# Fitting a minibinder to a bacterial PadR family regulator

This site on a PadR family transcriptional regulator asks a binder to do two kinds of chemistry at once. It must cover a hydrophobic patch, built mostly from helices, while accommodating the acidic and basic side chains around it. The candidate is a helical minibinder of 86 residues. All structures here are generated by modelling, and their effects on binding are predicted from those models rather than measured.

Target sequence: MADTNILKHLPLTEATYYILLALVAPKHGYAVMQDAEDISQGTIRLAPGTLYGALSTLENNGLISMVGKEGRRKIYQITETGIRVLLGQIQRMEIMLQSAAKNFDLWQERTAEEESHD

Starting binder: SEERKRRRAEEYAEDFAEKYKRASPEDQEKVKAIIRKAAKEHGSDPKGRIRQAQRSLLAAIQNQEGSVRLLLLILIVLLQAMLALQ

Predicted starting complex, target first:
Amino acid sequence: MADTNILKHLPLTEATYYILLALVAPKHGYAVMQDAEDISQGTIRLAPGTLYGALSTLENNGLISMVGKEGRRKIYQITETGIRVLLGQIQRMEIMLQSAAKNFDLWQERTAEEESHD
Amino acid sequence: SEERKRRRAEEYAEDFAEKYKRASPEDQEKVKAIIRKAAKEHGSDPKGRIRQAQRSLLAAIQNQEGSVRLLLLILIVLLQAMLALQ
């Protein structure tokens, strides 16, 4: 029932998704805030209180862990369970995109590739 | 800024290289084989090729665990950072 263990964490909020994605590499909270903004192209901006609340929740749920310190700042990184949850969220979003993939642009790209092979 | 985005991509690339170097020879070979397969994907433009490579890596992750899975995920994020530089 490994799937059941990660399903209780899904779906992620958009903010939590970007926090986990940023923590694929180890970093402190301020760097997570910067990376989430950059990765989301500015659509997510985290206030420090919201960020540290989310980090505490993720740590308590075992999705991230403290892996070191630089001075007084905790260094976090995604855990194995967190990676499985993150990948589950990515799969859910791929399904959302596939259900919308009837849009004209995706159809045109596929048709063009099939013609070039013929 | 573009400088911050470039530095972020470099940091992910450095993290990948460090972890790859410490991975077992068996894991290194698995990662190389998966990268070679993903690199064979063809798209209509540079961004399309990057997105297709990401999709190939995401598919491969489903059959991996441990260090290989982490290495592939770092690559996906690195590729995402590279898209942001386009």

Initially, binder helix 1 lays R4 and R8 against the target's acidic D38 and D35, with Y12 and D15 resting on target A25. Helices 3 and 4 cover the target's nonpolar L21, V24, I83, L87 and I90. Each round mutates the best design so far, called the parent, and is compared with it. Mutations always refer to the binder.

## Round 1: V68→T, L78→V

With V68→T and L78→V in helix 4, computed binding goes down. Neither original residue touches the target consistently, yet the variant cannot be docked with confidence. Contacts do not explain this. Both replacements are β-branched and less suited to a helix than leucine, so an effect on the fold is possible.

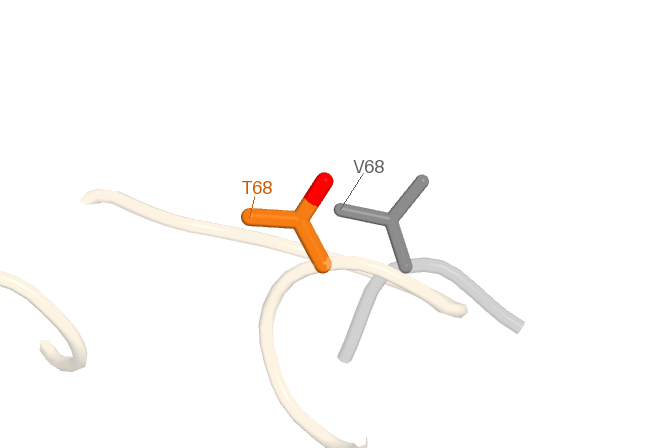
The V68→T site has no target residue near enough to draw; close-ups show old side chains in gray, new ones in orange and target residues in blue. Only one of the repeated predictions is pictured each time, with dashes for its possible hydrogen bonds; the text follows the consensus of the predictions, so the two can differ.

## Round 2: H42→W, L58→F, L70→F, L73→F

The aromatic set H42→W, L58→F, L70→F and L73→F is disfavored by the calculation. In the parent, binder L58 lies against target I90, L70 against I83, and L73 against V24 and I83, while loop residue H42 has no regular partner. The variant's placement is uncertain. Rigid rings may fit this aliphatic surface less well than leucines do.

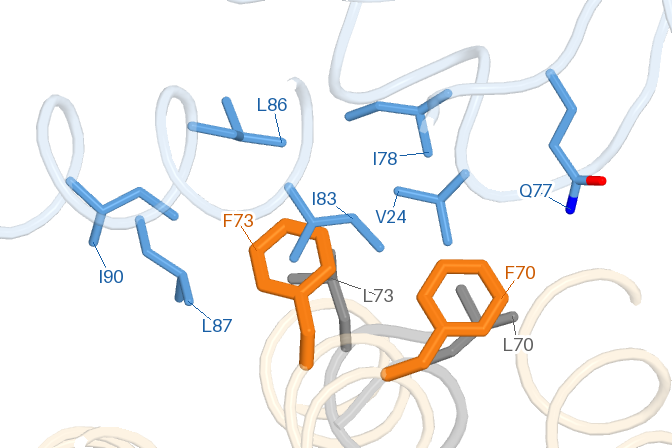
L73→F and L70→F are shown with target residues including V24, I83, L86 and L87.

## Round 3: R4→D, R8→H, G66→S, L70→K

Combining R4→D, R8→H, G66→S and L70→K gives a predicted loss. No reliable complex emerges, but the old contacts suggest reasons. Aspartate puts a negative charge where binder R4 forms a salt bridge with target D38, histidine shortens the reach toward target D35, and lysine brings charge to target I83. The binder's loop residue G66 only grazes target E80.

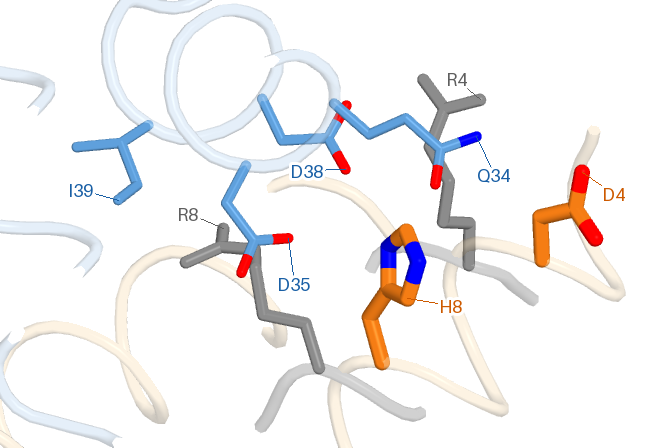
R8→H and R4→D appear beside target Q34, D35, D38 and I39.

## Round 4: Y12→F, D15→K

The variant carrying Y12→F and D15→K is expected to be a weaker binder. Binder Y12 hydrogen-bonds to target K27, D35 and the backbone of A22, which a phenylalanine side chain cannot do. Lysine replaces the aspartate on target A25, bringing positive charge to the loop that holds K27. Either could matter, and the model settles on no clear arrangement.

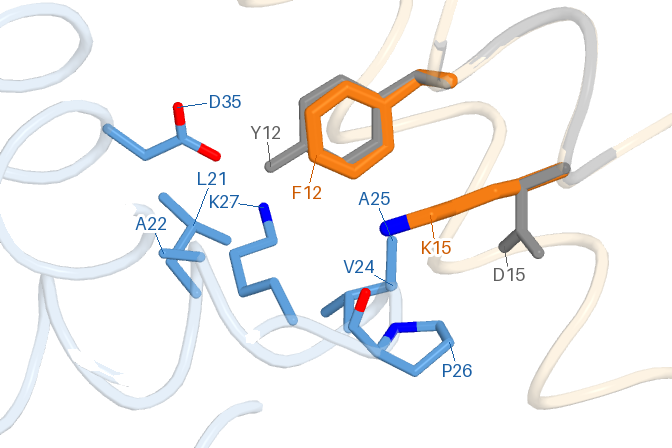
Y12→F and D15→K are overlaid on the parent's pose near target A22, A25, K27 and D35.

## Round 5: Y12→S, L70→V

Computed binding falls with Y12→S and L70→V. Serine keeps a hydroxyl but is probably too short to reach tyrosine's polar partners or cover target A25. Valine likewise offers less reach toward target I83. These remain inferences, since the new binding geometry is unresolved.

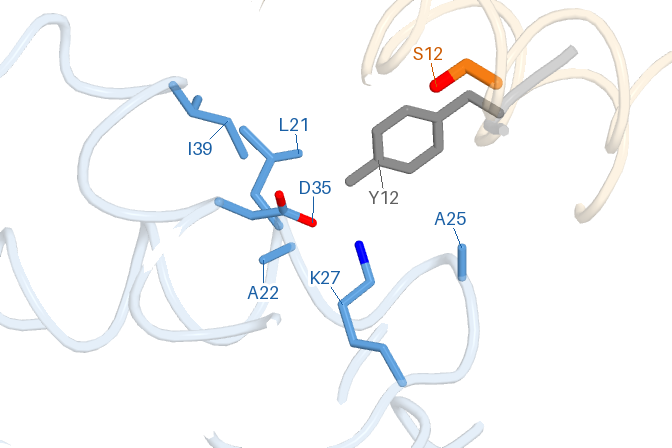
Y12→S is drawn with target residues including A22, A25, K27 and D35.

## Round 6: K19→V, L73→E

K19→V with L73→E brings a predicted loss. Binder K19, in helix 1, merely brushes target P26 and Q77, whereas L73 sits on target V24 and I83. The variant has no trustworthy pose, but the glutamate is the likelier culprit, because burying a carboxylate against hydrocarbon costs its hydration.

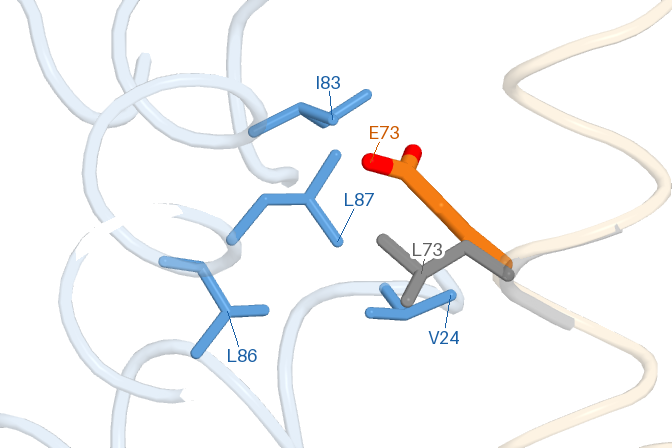
L73→E is superimposed on the parent's pose among target V24, I83, L86 and L87.

## Round 7: R8→L, L73→R, I74→E, V77→L

The calculation disfavors R8→L, L73→R, I74→E and V77→L together. Binder L73, I74 and V77 all contact target V24, with V77 also reaching L21, so charges now enter a nonpolar cluster. Meanwhile, R8→L removes a positive charge beside target D35. The complex is poorly defined, and the milder V77→L cannot be judged separately.

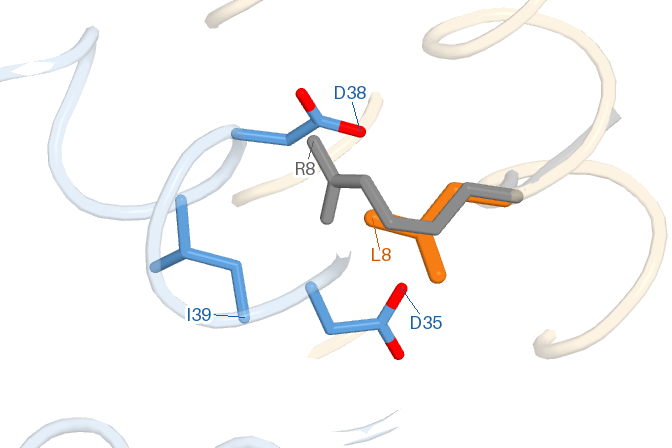
R8→L is placed on the parent's pose next to target D35, D38 and I39.

## Round 8: R4→I, D15→S, L70→Y, I74→M

After R4→I, D15→S, L70→Y and I74→M, computed binding drops. Isoleucine cannot keep the salt bridge to target D38, and tyrosine puts a bulky ring where leucine meets target I83. The other mutations alter side chains touching target A25 and V24. Without a dependable model of the complex, their shares are unknown.

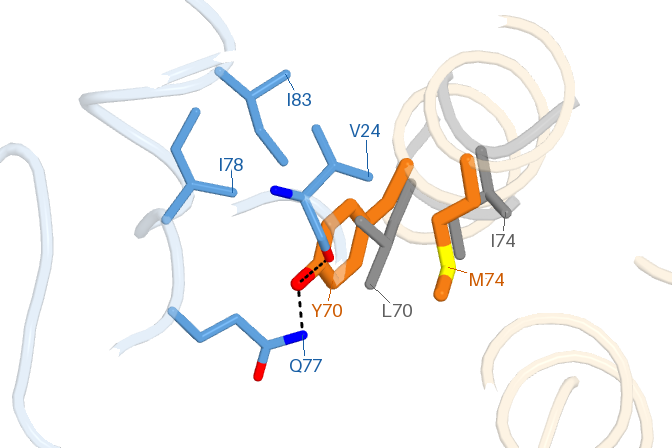
L70→Y and I74→M are shown near target V24, Q77, I78 and I83.

## Round 9: R4→A, R8→L, D15→H, I74→L

R4→A, R8→L, D15→H and I74→L yield what is expected to be a weaker binder. Helix 1 loses the arginines facing target D38 and D35, a plausible cause. Histidine adds bulk at target A25, and leucine changes the branching at target V24. Where this variant would sit is unclear.

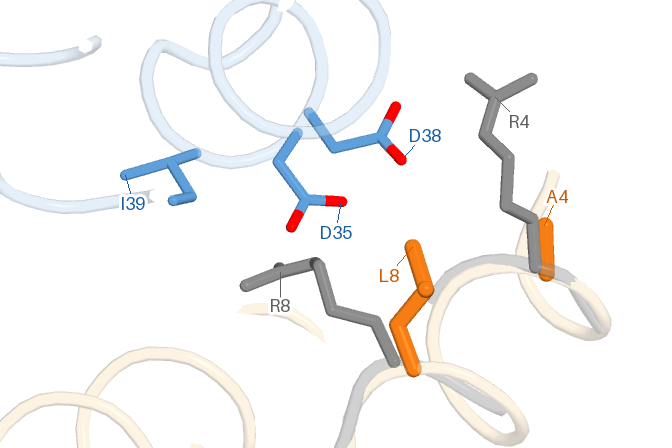
R8→L and R4→A are laid over the parent's pose by target D35, D38 and I39.

## Round 10: L70→G, L85→A

Trimming helix 4 with L70→G and L85→A produces a predicted loss. Glycine removes the side chain that covers target I83 and may loosen the helix, while binder L85 has no lasting target contact to lose. No convincing docking is found, and the starting design remains the parent.

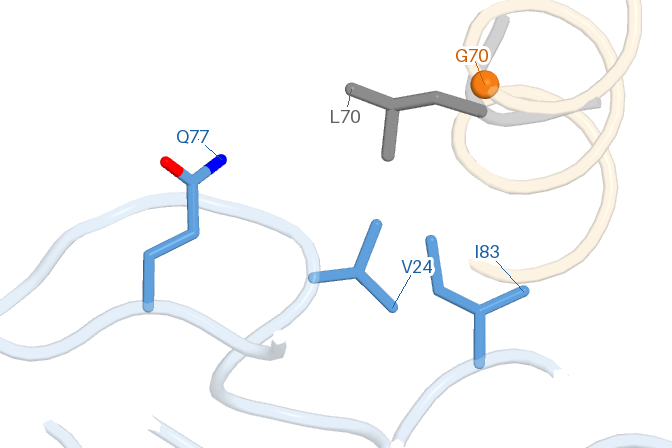
L70→G is pictured with target V24, Q77 and I83.

## Round 11: Q62→K, R69→Q

With Q62→K and R69→Q, computed binding goes up sharply. Position 62 in helix 3, previously without a steady partner, now forms a salt bridge with target E94. In helix 4, the old R69 pairs with target E80 and touches I83 and L87, but also lies near the like-charged target R84. Neutral Q69 gives up the pairing, avoids the repulsion and rests on L87.

Elsewhere, binder R8 gains a salt bridge with target D35, L70 reaches target V24, and L73 reaches target L86. Better charge matching may help the whole binder seat itself, though neither mutation is tested alone. Both are carried forward.

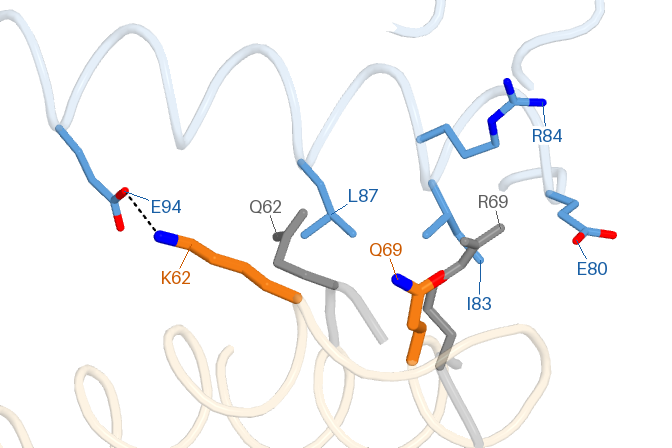
R69→Q and Q62→K are displayed with target E80, I83, R84, L87 and E94.

## Round 12: R4→K, K5→N, R8→K, Y12→K

R4→K, K5→N, R8→K and Y12→K in helix 1 cause a large predicted loss. Lysines retain the charge facing target D38 and D35 but lack arginine's broad hydrogen-bonding group. Binder K5, which touches target D38, becomes neutral, and the ring on target A25 disappears. The variant cannot be positioned reliably, suggesting that positive charge alone is insufficient here.

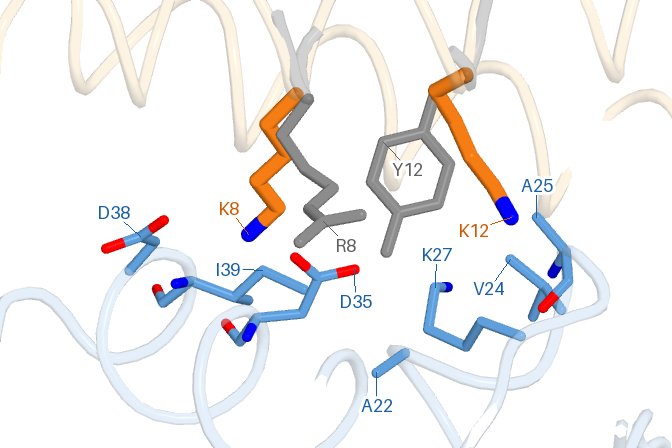
Y12→K and R8→K are mapped onto the parent's pose near target A25, K27, D35 and D38.

## Round 13: E11→D, D15→A, Y20→F, S44→K

The set E11→D, D15→A, Y20→F and S44→K is favored by the calculation. Only binder position 15 holds a steady contact, lying against target A25 both before and after. Alanine may suit that small nonpolar partner better than aspartate, and it is a good helix former. The contacts cannot assign the credit, however. All four mutations enter the new parent.

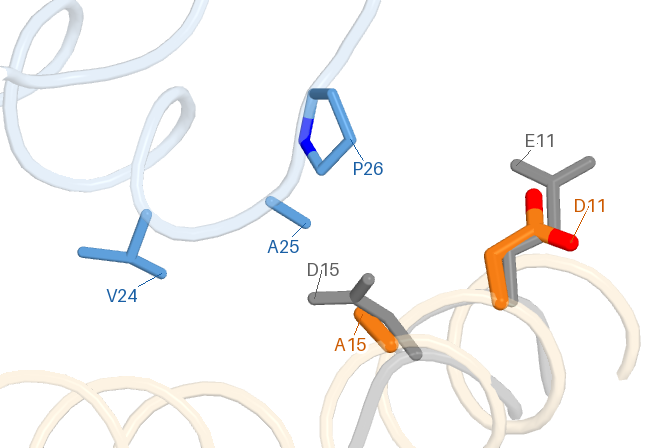
D15→A and E11→D are shown alongside target V24, A25 and P26.

## Round 14: R4→T, L70→V

Computed binding falls steeply with R4→T and L70→V. Threonine loses the salt bridge to target D38, and valine keeps target I83 but no longer reaches V24. The binder shifts, and its Y12 picks up packing against target A22. Shorter side chains apparently loosen both the charged and the nonpolar parts of the interface.

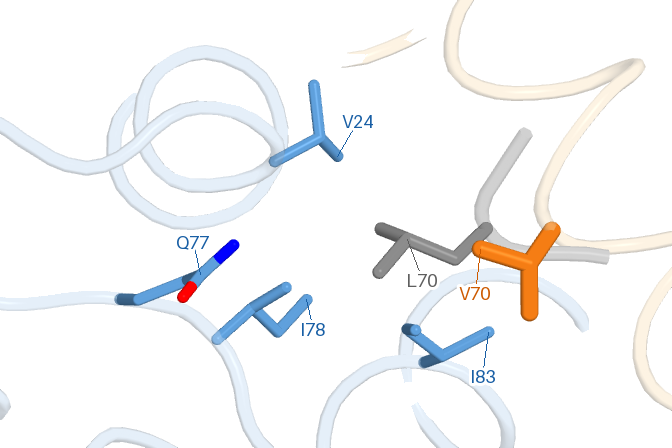
L70→V is seen with target V24, Q77, I78 and I83.

## Round 15: D45→S, K62→M, L73→Q, L78→V

D45→S, K62→M, L73→Q and L78→V make an expected much weaker binder. Methionine cannot form the salt bridge to target E94, and glutamine sets a polar amide where leucine covers target V24, I83 and L86. Binder D45 only skims target E115, and L78 has no stable contact. The first two effects are plausible causes, although the variant's orientation is undetermined.

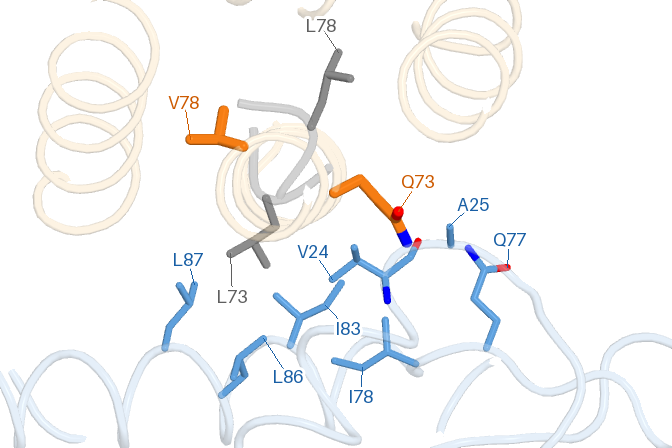
L73→Q and L78→V are overlaid on the parent's pose with target residues including V24, I83 and L86.

## Round 16: E10→R, P46→E

E10→R in helix 1 and P46→E in helix 3 are strongly disfavored by the calculation. Neither position makes a persistent target contact before or after, so the interface offers no explanation. Changes in the binder's internal charge balance or backbone shape are possibilities.

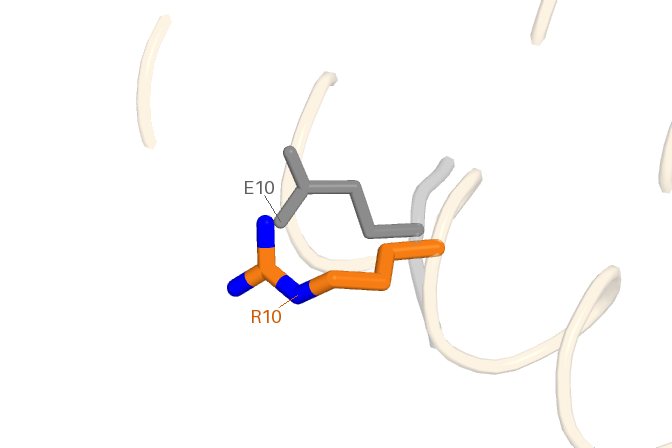
E10→R is shown with no target residue close enough to include.

## Round 17: I74→A, L78→A

The pair I74→A and L78→A leads to a large predicted loss. Alanine 74 scarcely reaches target V24, which isoleucine covers, and position 78 stays without a steady contact. Binder L58 also loses target I90, and L70 loses target V24. These wider changes hint that the mutations together alter how the binder's helices are presented.

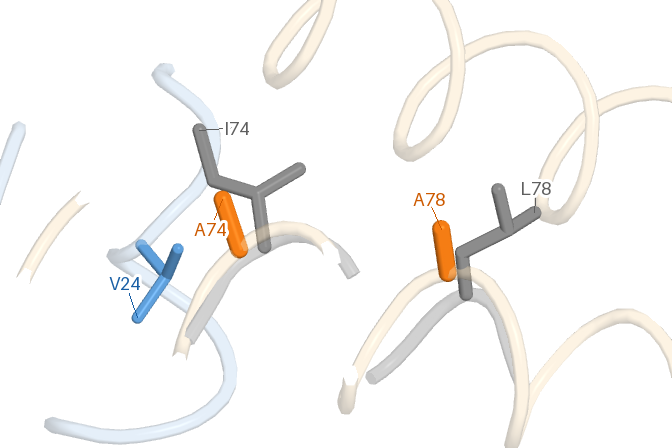
I74→A and L78→A are drawn with target V24.

## Round 18: I74→A, L75→A, V77→M, Q80→G

With I74→A, L75→A, V77→M and Q80→G, computed binding rises. Alanine 74 again only grazes target V24, but the longer, flexible M77 keeps target L21 and V24 and extends to I39. Binder position 75 has no steady partner either way, and position 80 gives up a marginal touch on target Q41.

Helix 1 rearranges its contacts too. Binder R4 hydrogen-bonds to the backbone of target Q34, while R7 hydrogen-bonds to Q34 and forms a salt bridge with D35. Binder R8 stops packing against target D38, and Y12 loses its hydrogen bonds to target K27 and the A22 backbone.

Because I74→A also occurs in round 17, its effect seems to depend on its company. M77 may compensate, or keeping L78 may matter. All four mutations are retained.

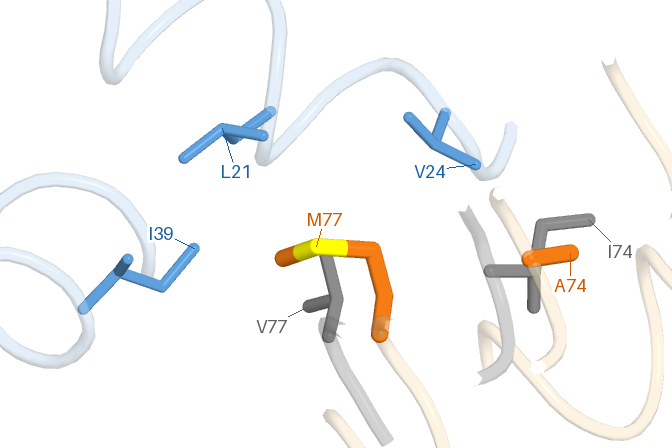
V77→M and I74→A appear with target L21, V24 and I39.

## The resulting design

The round 18 variant is the best overall, combining the mutations of rounds 11, 13 and 18. It is predicted to bind far more strongly than the start, with a confidently modelled interface.

Final binder: SEERKRRRAEDYAEAFAEKFKRASPEDQEKVKAIIRKAAKEHGKDPKGRIRQAQRSLLAAIKNQEGSVQLLLLAAIMLLGAMLALQ

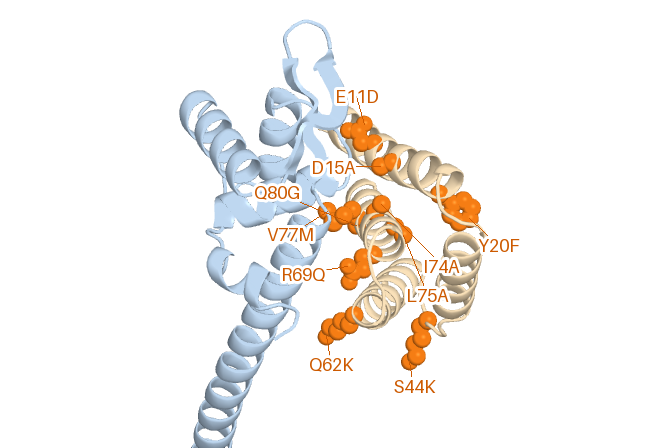
The whole final complex shows the target in pale blue and the binder in pale orange, with side chains that differ from the start as orange spheres.

## What this target wants

The predictions favor flexible aliphatic side chains over the hydrophobic patch. In the final model, binder L70 covers target I83, L73 covers V24 and I83, M77 spans L21, V24 and I39, and I61 meets L87. Every variant replacing L70 or L73, whether with a smaller, polar, charged or aromatic residue, fares worse, though always alongside other mutations.

At the acidic edge, they favor arginines: binder R4 pairs with target D38, R7 pairs with D35, and R8 lies against D35 and I39. Binder position 12 suits tyrosine, whose ring covers target V24 and A25 while it hydrogen-bonds to the L21 backbone. Small, nonpolar A15 fits against target A25. Binder D11 pairs with target K27 but sits close to the like-charged D35.

Neutral Q69 together with K62 is also favored, although the salt bridge from K62 to target E94 is not among the final model's steady contacts. The calculations argue against stripping the helix 1 arginines or putting charge into the nonpolar cluster, and suggest avoiding positive charge near target R84. They also counsel care with binder E10, P46 and L78, which make no steady target contact yet are changed only in variants with predicted losses.